The target is a polymerase nucleotidyl transferase domain-containing protein from Sulfolobaceae.

Target sequence: MKLEPYIEFVKEKMYILSNFPQISPVIYEAIRKSLDEYNVKAEIYFFGSIIEGKITVMSDIDVAILVDKVPDKRKEIVRRVFELLENKGLPWWLPLEIHFFTPSMFNAFKKGGANFIRAEDYIKKRRS

Starting minibinder sequence: GKEEEIARLMREVAAIEATMNALKDSKDGKDQDLRESLIVEGRKKRKMLILLIEQLIAEILSQ

A model of the two together, with the target as the first chain:
């Protein structure tokens, strides 16, 4: 039984996920730069299993972009984020999920138990 | 079976990645649109591939 090629795919993803603290500033800066380029005012939060410490190979890096209104150019903003990340040497398959939230949806998720941490706070906390 | 599906997905992801790399430096907007759609598709296939691999490993370890 030759499992080595299969295991390599799993190891690559787990390596990225285990290094989230180190790559989180790069992710944050790419998102902020893309939002700025499209003149979108937003707050950026990390949430989900990556923050709760319950990481599996099926986990994603979940980012919430809190906006007053979902921008018409949402898809272009996300495309630019991935372009910026690839230019910084992150893999094209980065397991990053970007979610746009209005305040009402954001508050509903919080009431449902979602734990959001401001990206800047997460990054500052990990660096100290 | 599961091993055949994994092998098929591995070939598809490899083909997607090769095409993405061939398009990386193109200045043609249609090429860059195609590249973006391949990235989206490749990410979906890669996620399914990892799930199937984990299931296969779990089956082997349960024997």
């Amino acid at each position: 039984m030759k499992l080595e090629p299969y295991i390599e795919f799993v190891k690559e993803k787990m390596y990225i996920l285990s290094n989230f603290p180190q790559i989180s500033p790069v992710i944050y800066e790419a998102i902020r730069k893309s939002l700025d380029e499209y003149n979108v005012k937003a707050e950026i939060y990390f949430f989900g299993s990556i923050i709760e410490g319950k990481i599996t190979v099926m986990s994603d890096i979940d980012v919430a972009i809190l906006v007053d209104k979902v921008p018409d150019k949402r898809k272009e903003i996300v495309r630019r984020v991935f372009e910026l990340l690839e230019n910084k040497g992150l893999p094209w398959w980065l397991p990053l999920e970007i979610h746009f939230f209005t305040p009402s949806m954001f508050n509903a998720f919080k009431k449902g138990g979602a734990n959001f941490i401001r990206a800047e706070d997460y990054i500052k906390k990990r660096r100290s | 079976g599961k091993e055949e599906e994994i092998a098929r997905l591995m070939r598809e992801v490899a083909a997607i990645e090769a095409t993405m790399n061939a398009l990386k430096d193109s200045k043609d907007g249609k090429d860059q649109d195609l590249r973006e759609s391949l990235i989206v598709e490749g990410r979906k296939k890669r996620k399914m591939l990892i799930l199937l691999i984990e299931q296969l490993i779990a089956e082997i370890l349960s024997q």

All structures and changes in binding described here are computed predictions, not measurements.

## Design 1: E3R/D33P

Binder E3, in helix 1, only grazes target M1 and Y6, while binder D33, in helix 2, has no lasting target contact. E3R/D33P is predicted to be tolerated. R3 rests against target M1, with no evident benefit, so the starting sequence remains the working design.

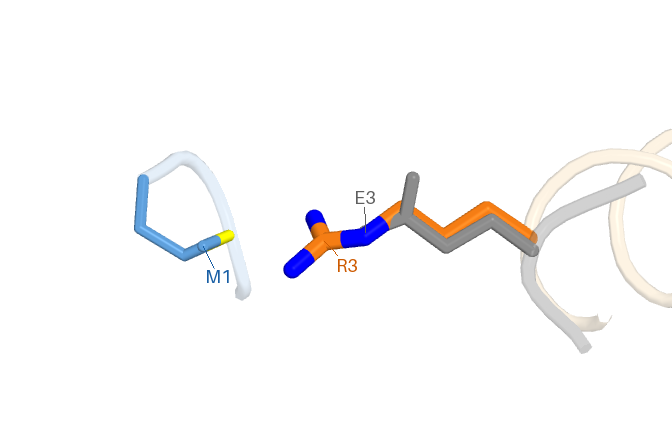
E3R beside target M1, with the old side chain in gray, the new one in orange and the target residue in blue. In every panel, a dashed line is a polar contact in that particular model; the discussion ignores those that don't recur across predictions.

## Design 2: I53R

Binder I53, in helix 2, lies against target Y6, F9 and V10. With I53R, predicted affinity is lower. Arginine keeps Y6 and V10 but loses F9, and its charge probably sits poorly on this hydrophobic patch.

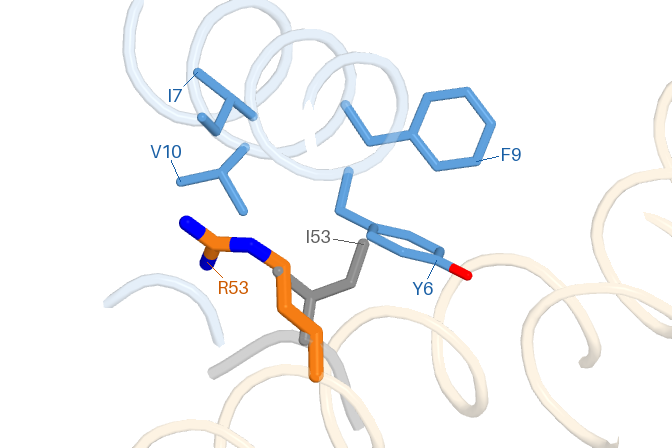
I53R with target Y6, I7, F9 and V10.

## Design 3: K24N

Binder K24, in helix 1, just brushes target E86. K24N is predicted to be severely damaging, and the model cannot place the binder reliably. The faint original contact does not explain so large an effect.

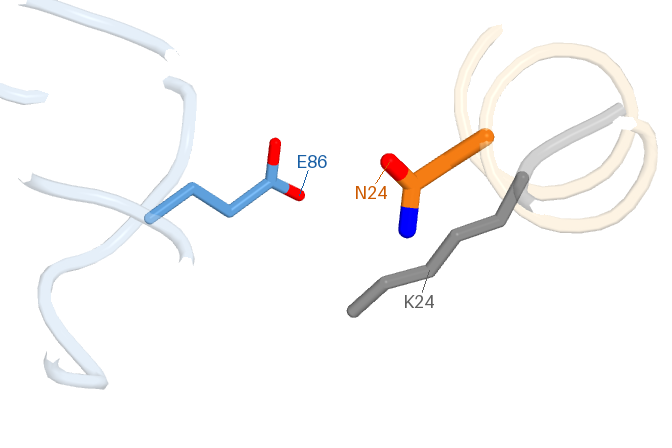
K24N, overlaid on the earlier design's pose, with target E86.

## Design 4: L49Y/I53H

In helix 2, binder L49 and I53 both touch target F9, and I53 also meets target Y6 and V10. L49Y/I53H leaves predicted affinity about the same and is not kept. Y49 contacts F9 and Y6 and hydrogen-bonds to the Y6 backbone, while H53 retains only Y6. The tyrosine may make up for what the histidine gives away.

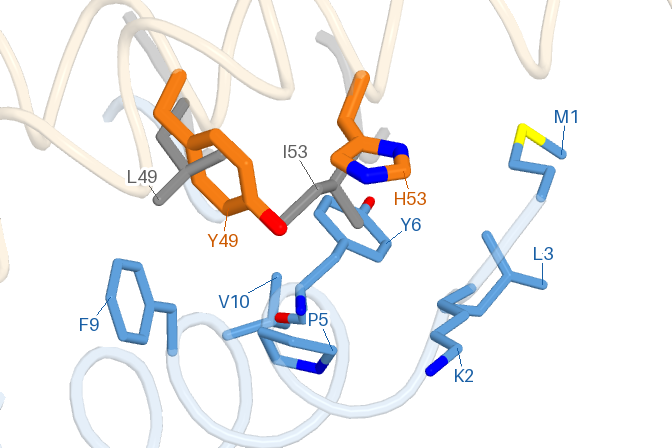
L49Y/I53H with target M1, K2, L3, P5, Y6, F9 and V10.

## Design 5: L49F/I60F

Binder L49 meets target F9, and farther along helix 2, I60 covers target M1 and L3. By the model, L49F/I60F is far less likely to bind, and no dependable bound arrangement emerges. The rings may be hard to accommodate, but neither mutation can be blamed separately.

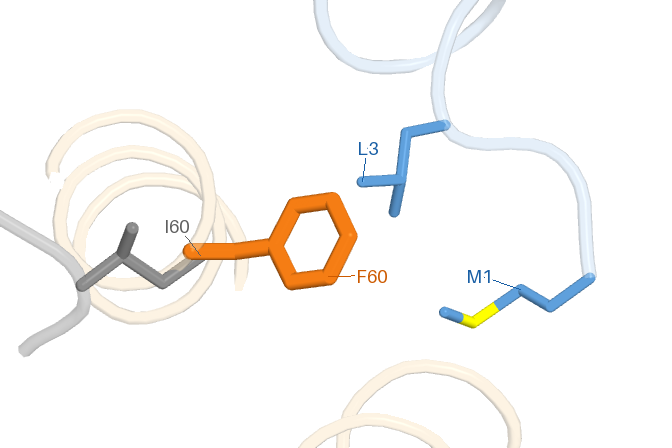
I60F with target M1 and L3.

## Design 6: R43F

Binder R43, in helix 2, lies against target F82 and W92 and hydrogen-bonds to the backbone of target L96. R43F is predicted to destabilize the complex greatly, leaving the binder's placement uncertain. Despite its aromatic lining, this site seems to need a flexible side chain with a positive, hydrogen-bonding tip.

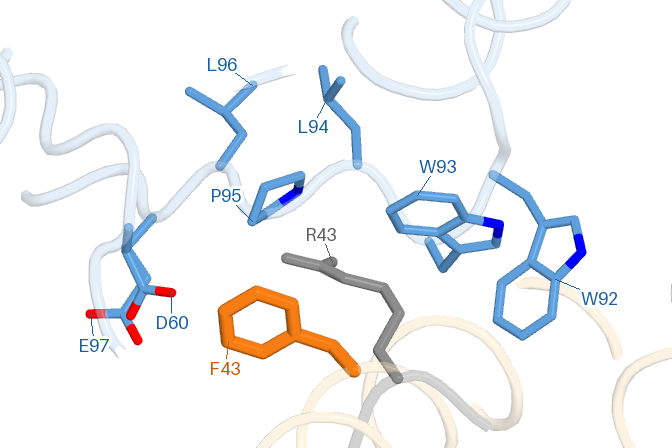
R43F with target D60, W92, W93, L94, P95, L96 and E97.

## Design 7: R35Y

Binder R35, in helix 2, forms a salt bridge with target E86. The predicted effect of R35Y is negative. Tyrosine hydrogen-bonds to E86, probably a poor substitute for the charge pair. Hydrogen bonds from binder E17 to target W92 and from binder R43 to target L96 also disappear.

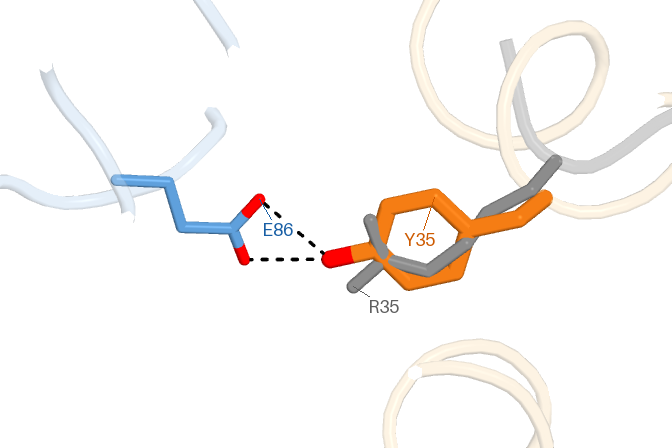
R35Y with target E86.

## Design 8: M10A/R43K

Binder M10, in helix 1, touches target Y6, while binder R43 engages target F82, W92 and L96. With M10A/R43K, predicted affinity is much higher, and this becomes the working design.

A10 still touches Y6, and K43 lies against target W92 and W93. Salt bridges appear from binder K24 to target E86 and from binder D33 to target R79. The small alanine may let the helices settle better, although this design alone cannot separate the mutations.

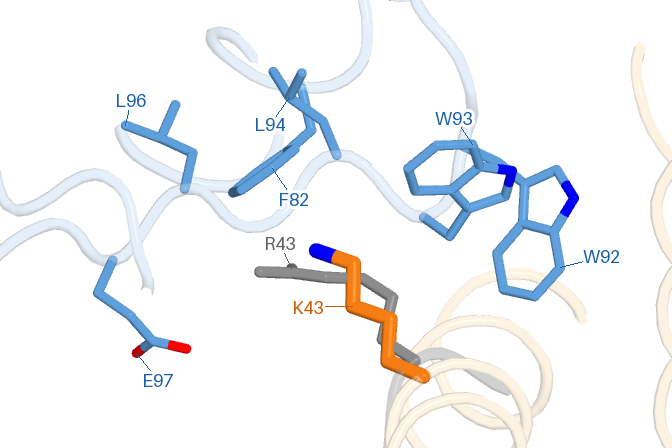
R43K with target F82, W92, W93, L94, L96 and E97.

## Design 9: K43R

Binder K43 rests on target W92 and W93, and K43R restores the original residue while keeping A10. The predicted effect is neutral, so K43 stays. Arginine adds contact with target F82 and hydrogen bonds to the target backbone at L94 and L96. Because this design differs from the start only by M10A, the preceding gain traces to the alanine.

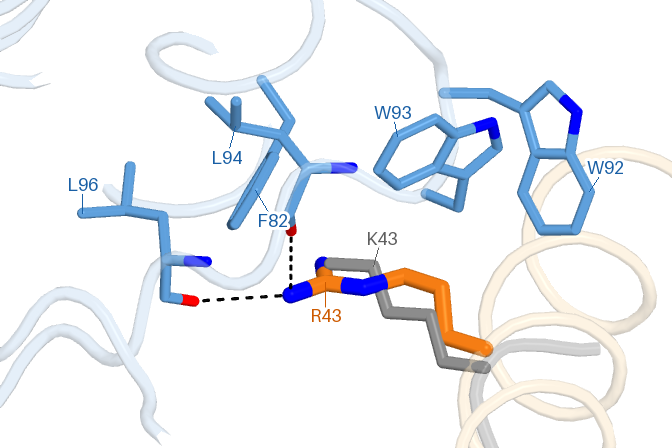
K43R with target F82, W92, W93, L94 and L96.

## Design 10: E17D

Binder E17, in helix 1, both leans on target W92 and hydrogen-bonds to it. E17D is predicted to be tolerated and is not carried forward. The shorter aspartate keeps only the hydrogen bond, while binder I16 takes over from V13 against W92, suggesting some room for adjustment.

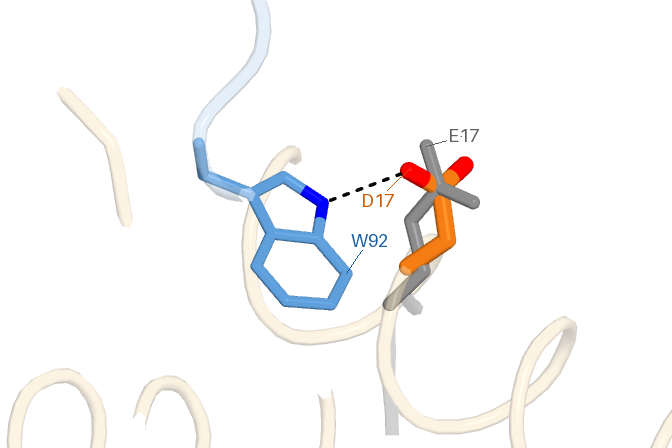
E17D with target W92.

## Design 11: E36W

Binder E36, in helix 2, lies along target R79 and forms a salt bridge with it. E36W is predicted to stabilize the complex and joins M10A/R43K in the working design.

Tryptophan spans target R79 and F82. Binder Q32 also gains a backbone hydrogen bond to R79, and binder K43 reaches F82. A broad ring can cover both an arginine and an aromatic neighbor, which plausibly outweighs the lost charge pair.

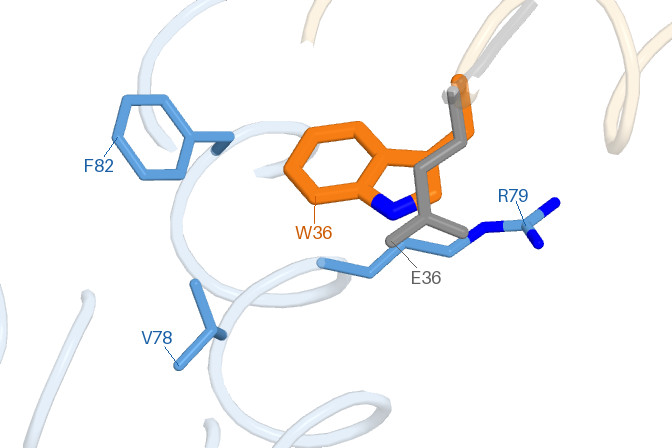
E36W with target V78, R79 and F82.

## Design 12: L51R

Binder L51, in helix 2, touches target M58. Predicted affinity is essentially unchanged by L51R, and leucine stays. Arginine also meets M58, probably using the hydrocarbon stretch of its side chain.

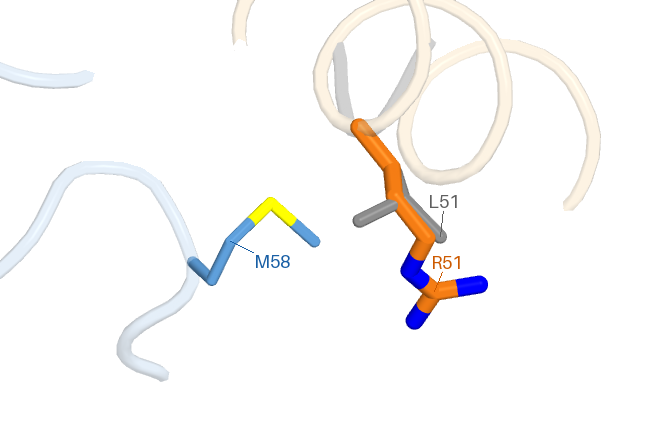
L51R with target M58.

## Design 13: I6V/L51R

Binder I6, in helix 1, contacts target M1 and Y6, and binder L51 contacts target M58. I6V/L51R is predicted to be tolerated, leaving the working design as it is. Valine keeps Y6 but loses M1, and arginine again meets M58. The contact from position 6 to M1 therefore seems dispensable.

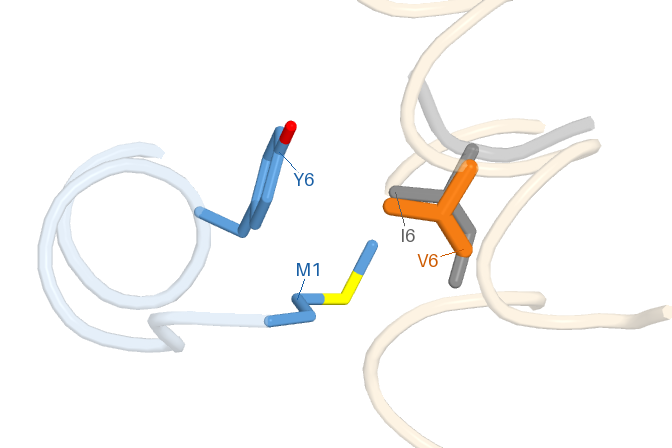
I6V with target M1 and Y6.

## Design 14: E17L

Binder E17 offers target W92 both packing and a hydrogen bond. By the model, E17L is about as likely to bind as the working design, and it is not adopted. Leucine keeps only the packing, whereas aspartate keeps only the hydrogen bond, so either interaction appears sufficient.

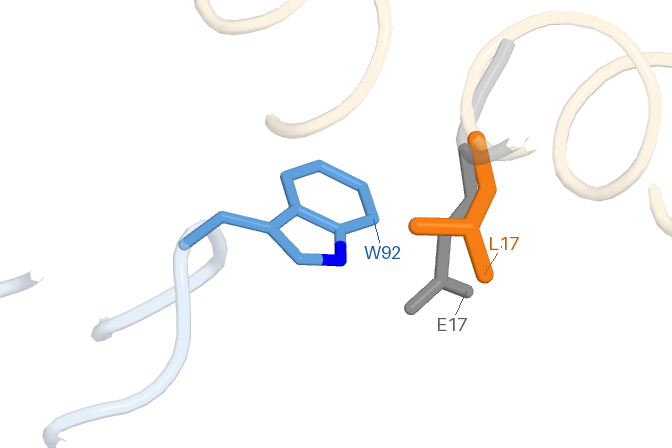
E17L with target W92.

## Design 15: K43E/R46H

Binder K43 touches target F82, W92 and W93 and hydrogen-bonds to the target's L94 backbone. A helical turn away, binder R46 lies on target F9 and W93 and forms a salt bridge with target E12. K43E/R46H is predicted to be damaging.

E43 puts a negative charge near target E97, and H46 retains only W93. Repulsion and the lost contacts could both contribute, but their shares cannot be separated.

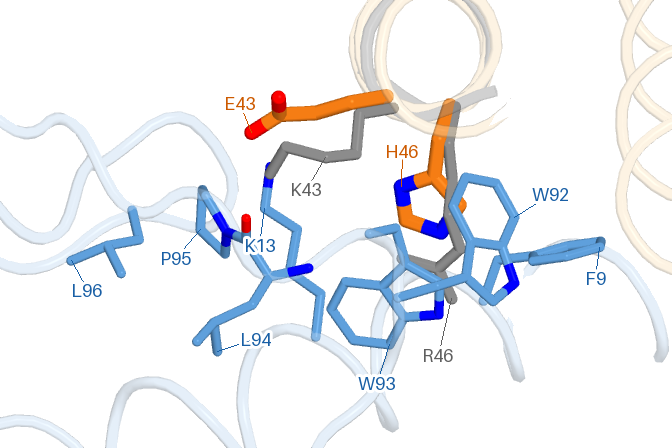
K43E/R46H with target F9, K13, W92, W93, L94, P95 and L96.

## Design 16: K43R/I53G

Binder K43 sits among target F82, W92, W93 and L94, while binder I53 now touches target Y6 and F9. The predicted effect of K43R/I53G is neutral, and neither mutation is kept.

R43 adds a hydrogen bond to the target's L96 backbone and a salt bridge with target E97, while G53 scarcely reaches Y6. Arginine may offset the lost packing, or position 53 may simply not need much bulk.

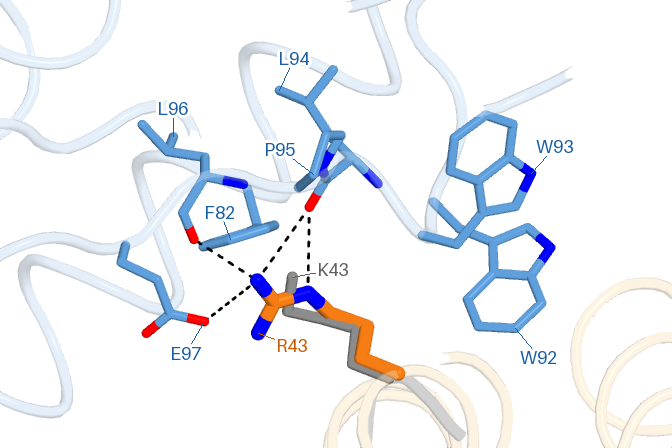
K43R with target F82, W92, W93, L94, P95, L96 and E97.

## The final design

The best design overall carries M10A/E36W/R43K. Its predicted affinity is much higher than that of the start, and its interface is modelled with confidence.

Final sequence: GKEEEIARLAREVAAIEATMNALKDSKDGKDQDLRWSLIVEGKKKRKMLILLIEQLIAEILSQ

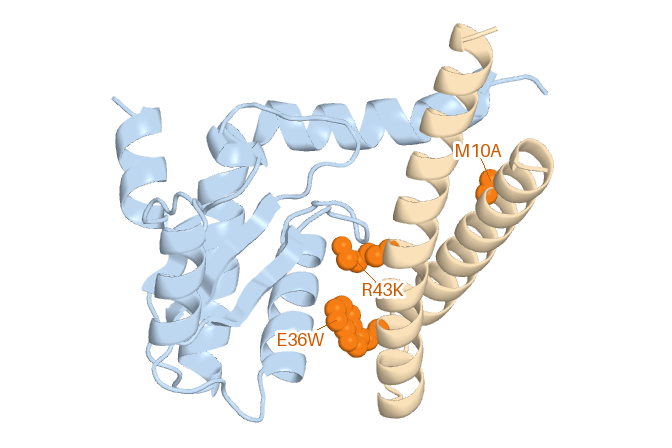
The final complex, with the target in pale blue, the binder in pale orange and the side chains changed by M10A/E36W/R43K as orange spheres.

## What this target wants

The predictions favor a binder that covers the target's aromatic patches at Y6/F9 and F82/W92/W93. Binder positions 6, 10, 49, 50 and 53 supply nonpolar contact to the first, with small alanine preferred over methionine at 10. At the second, binder positions 13, 17 and 20 meet W92, tryptophan at 36 spans target R79 and F82, and position 43 favors lysine or arginine.

Around these patches, positive binder side chains at 35, 46 and 47 pair with target E86, E12 and D60, respectively. Binder positions 6, 17 and 51 allow some variation.

The predictions argue against phenylalanine at binder position 43, arginine at 53, tyrosine at 35 and, for reasons the contacts leave open, asparagine at 24. L49F/I60F and K43E/R46H are also disfavored as combinations.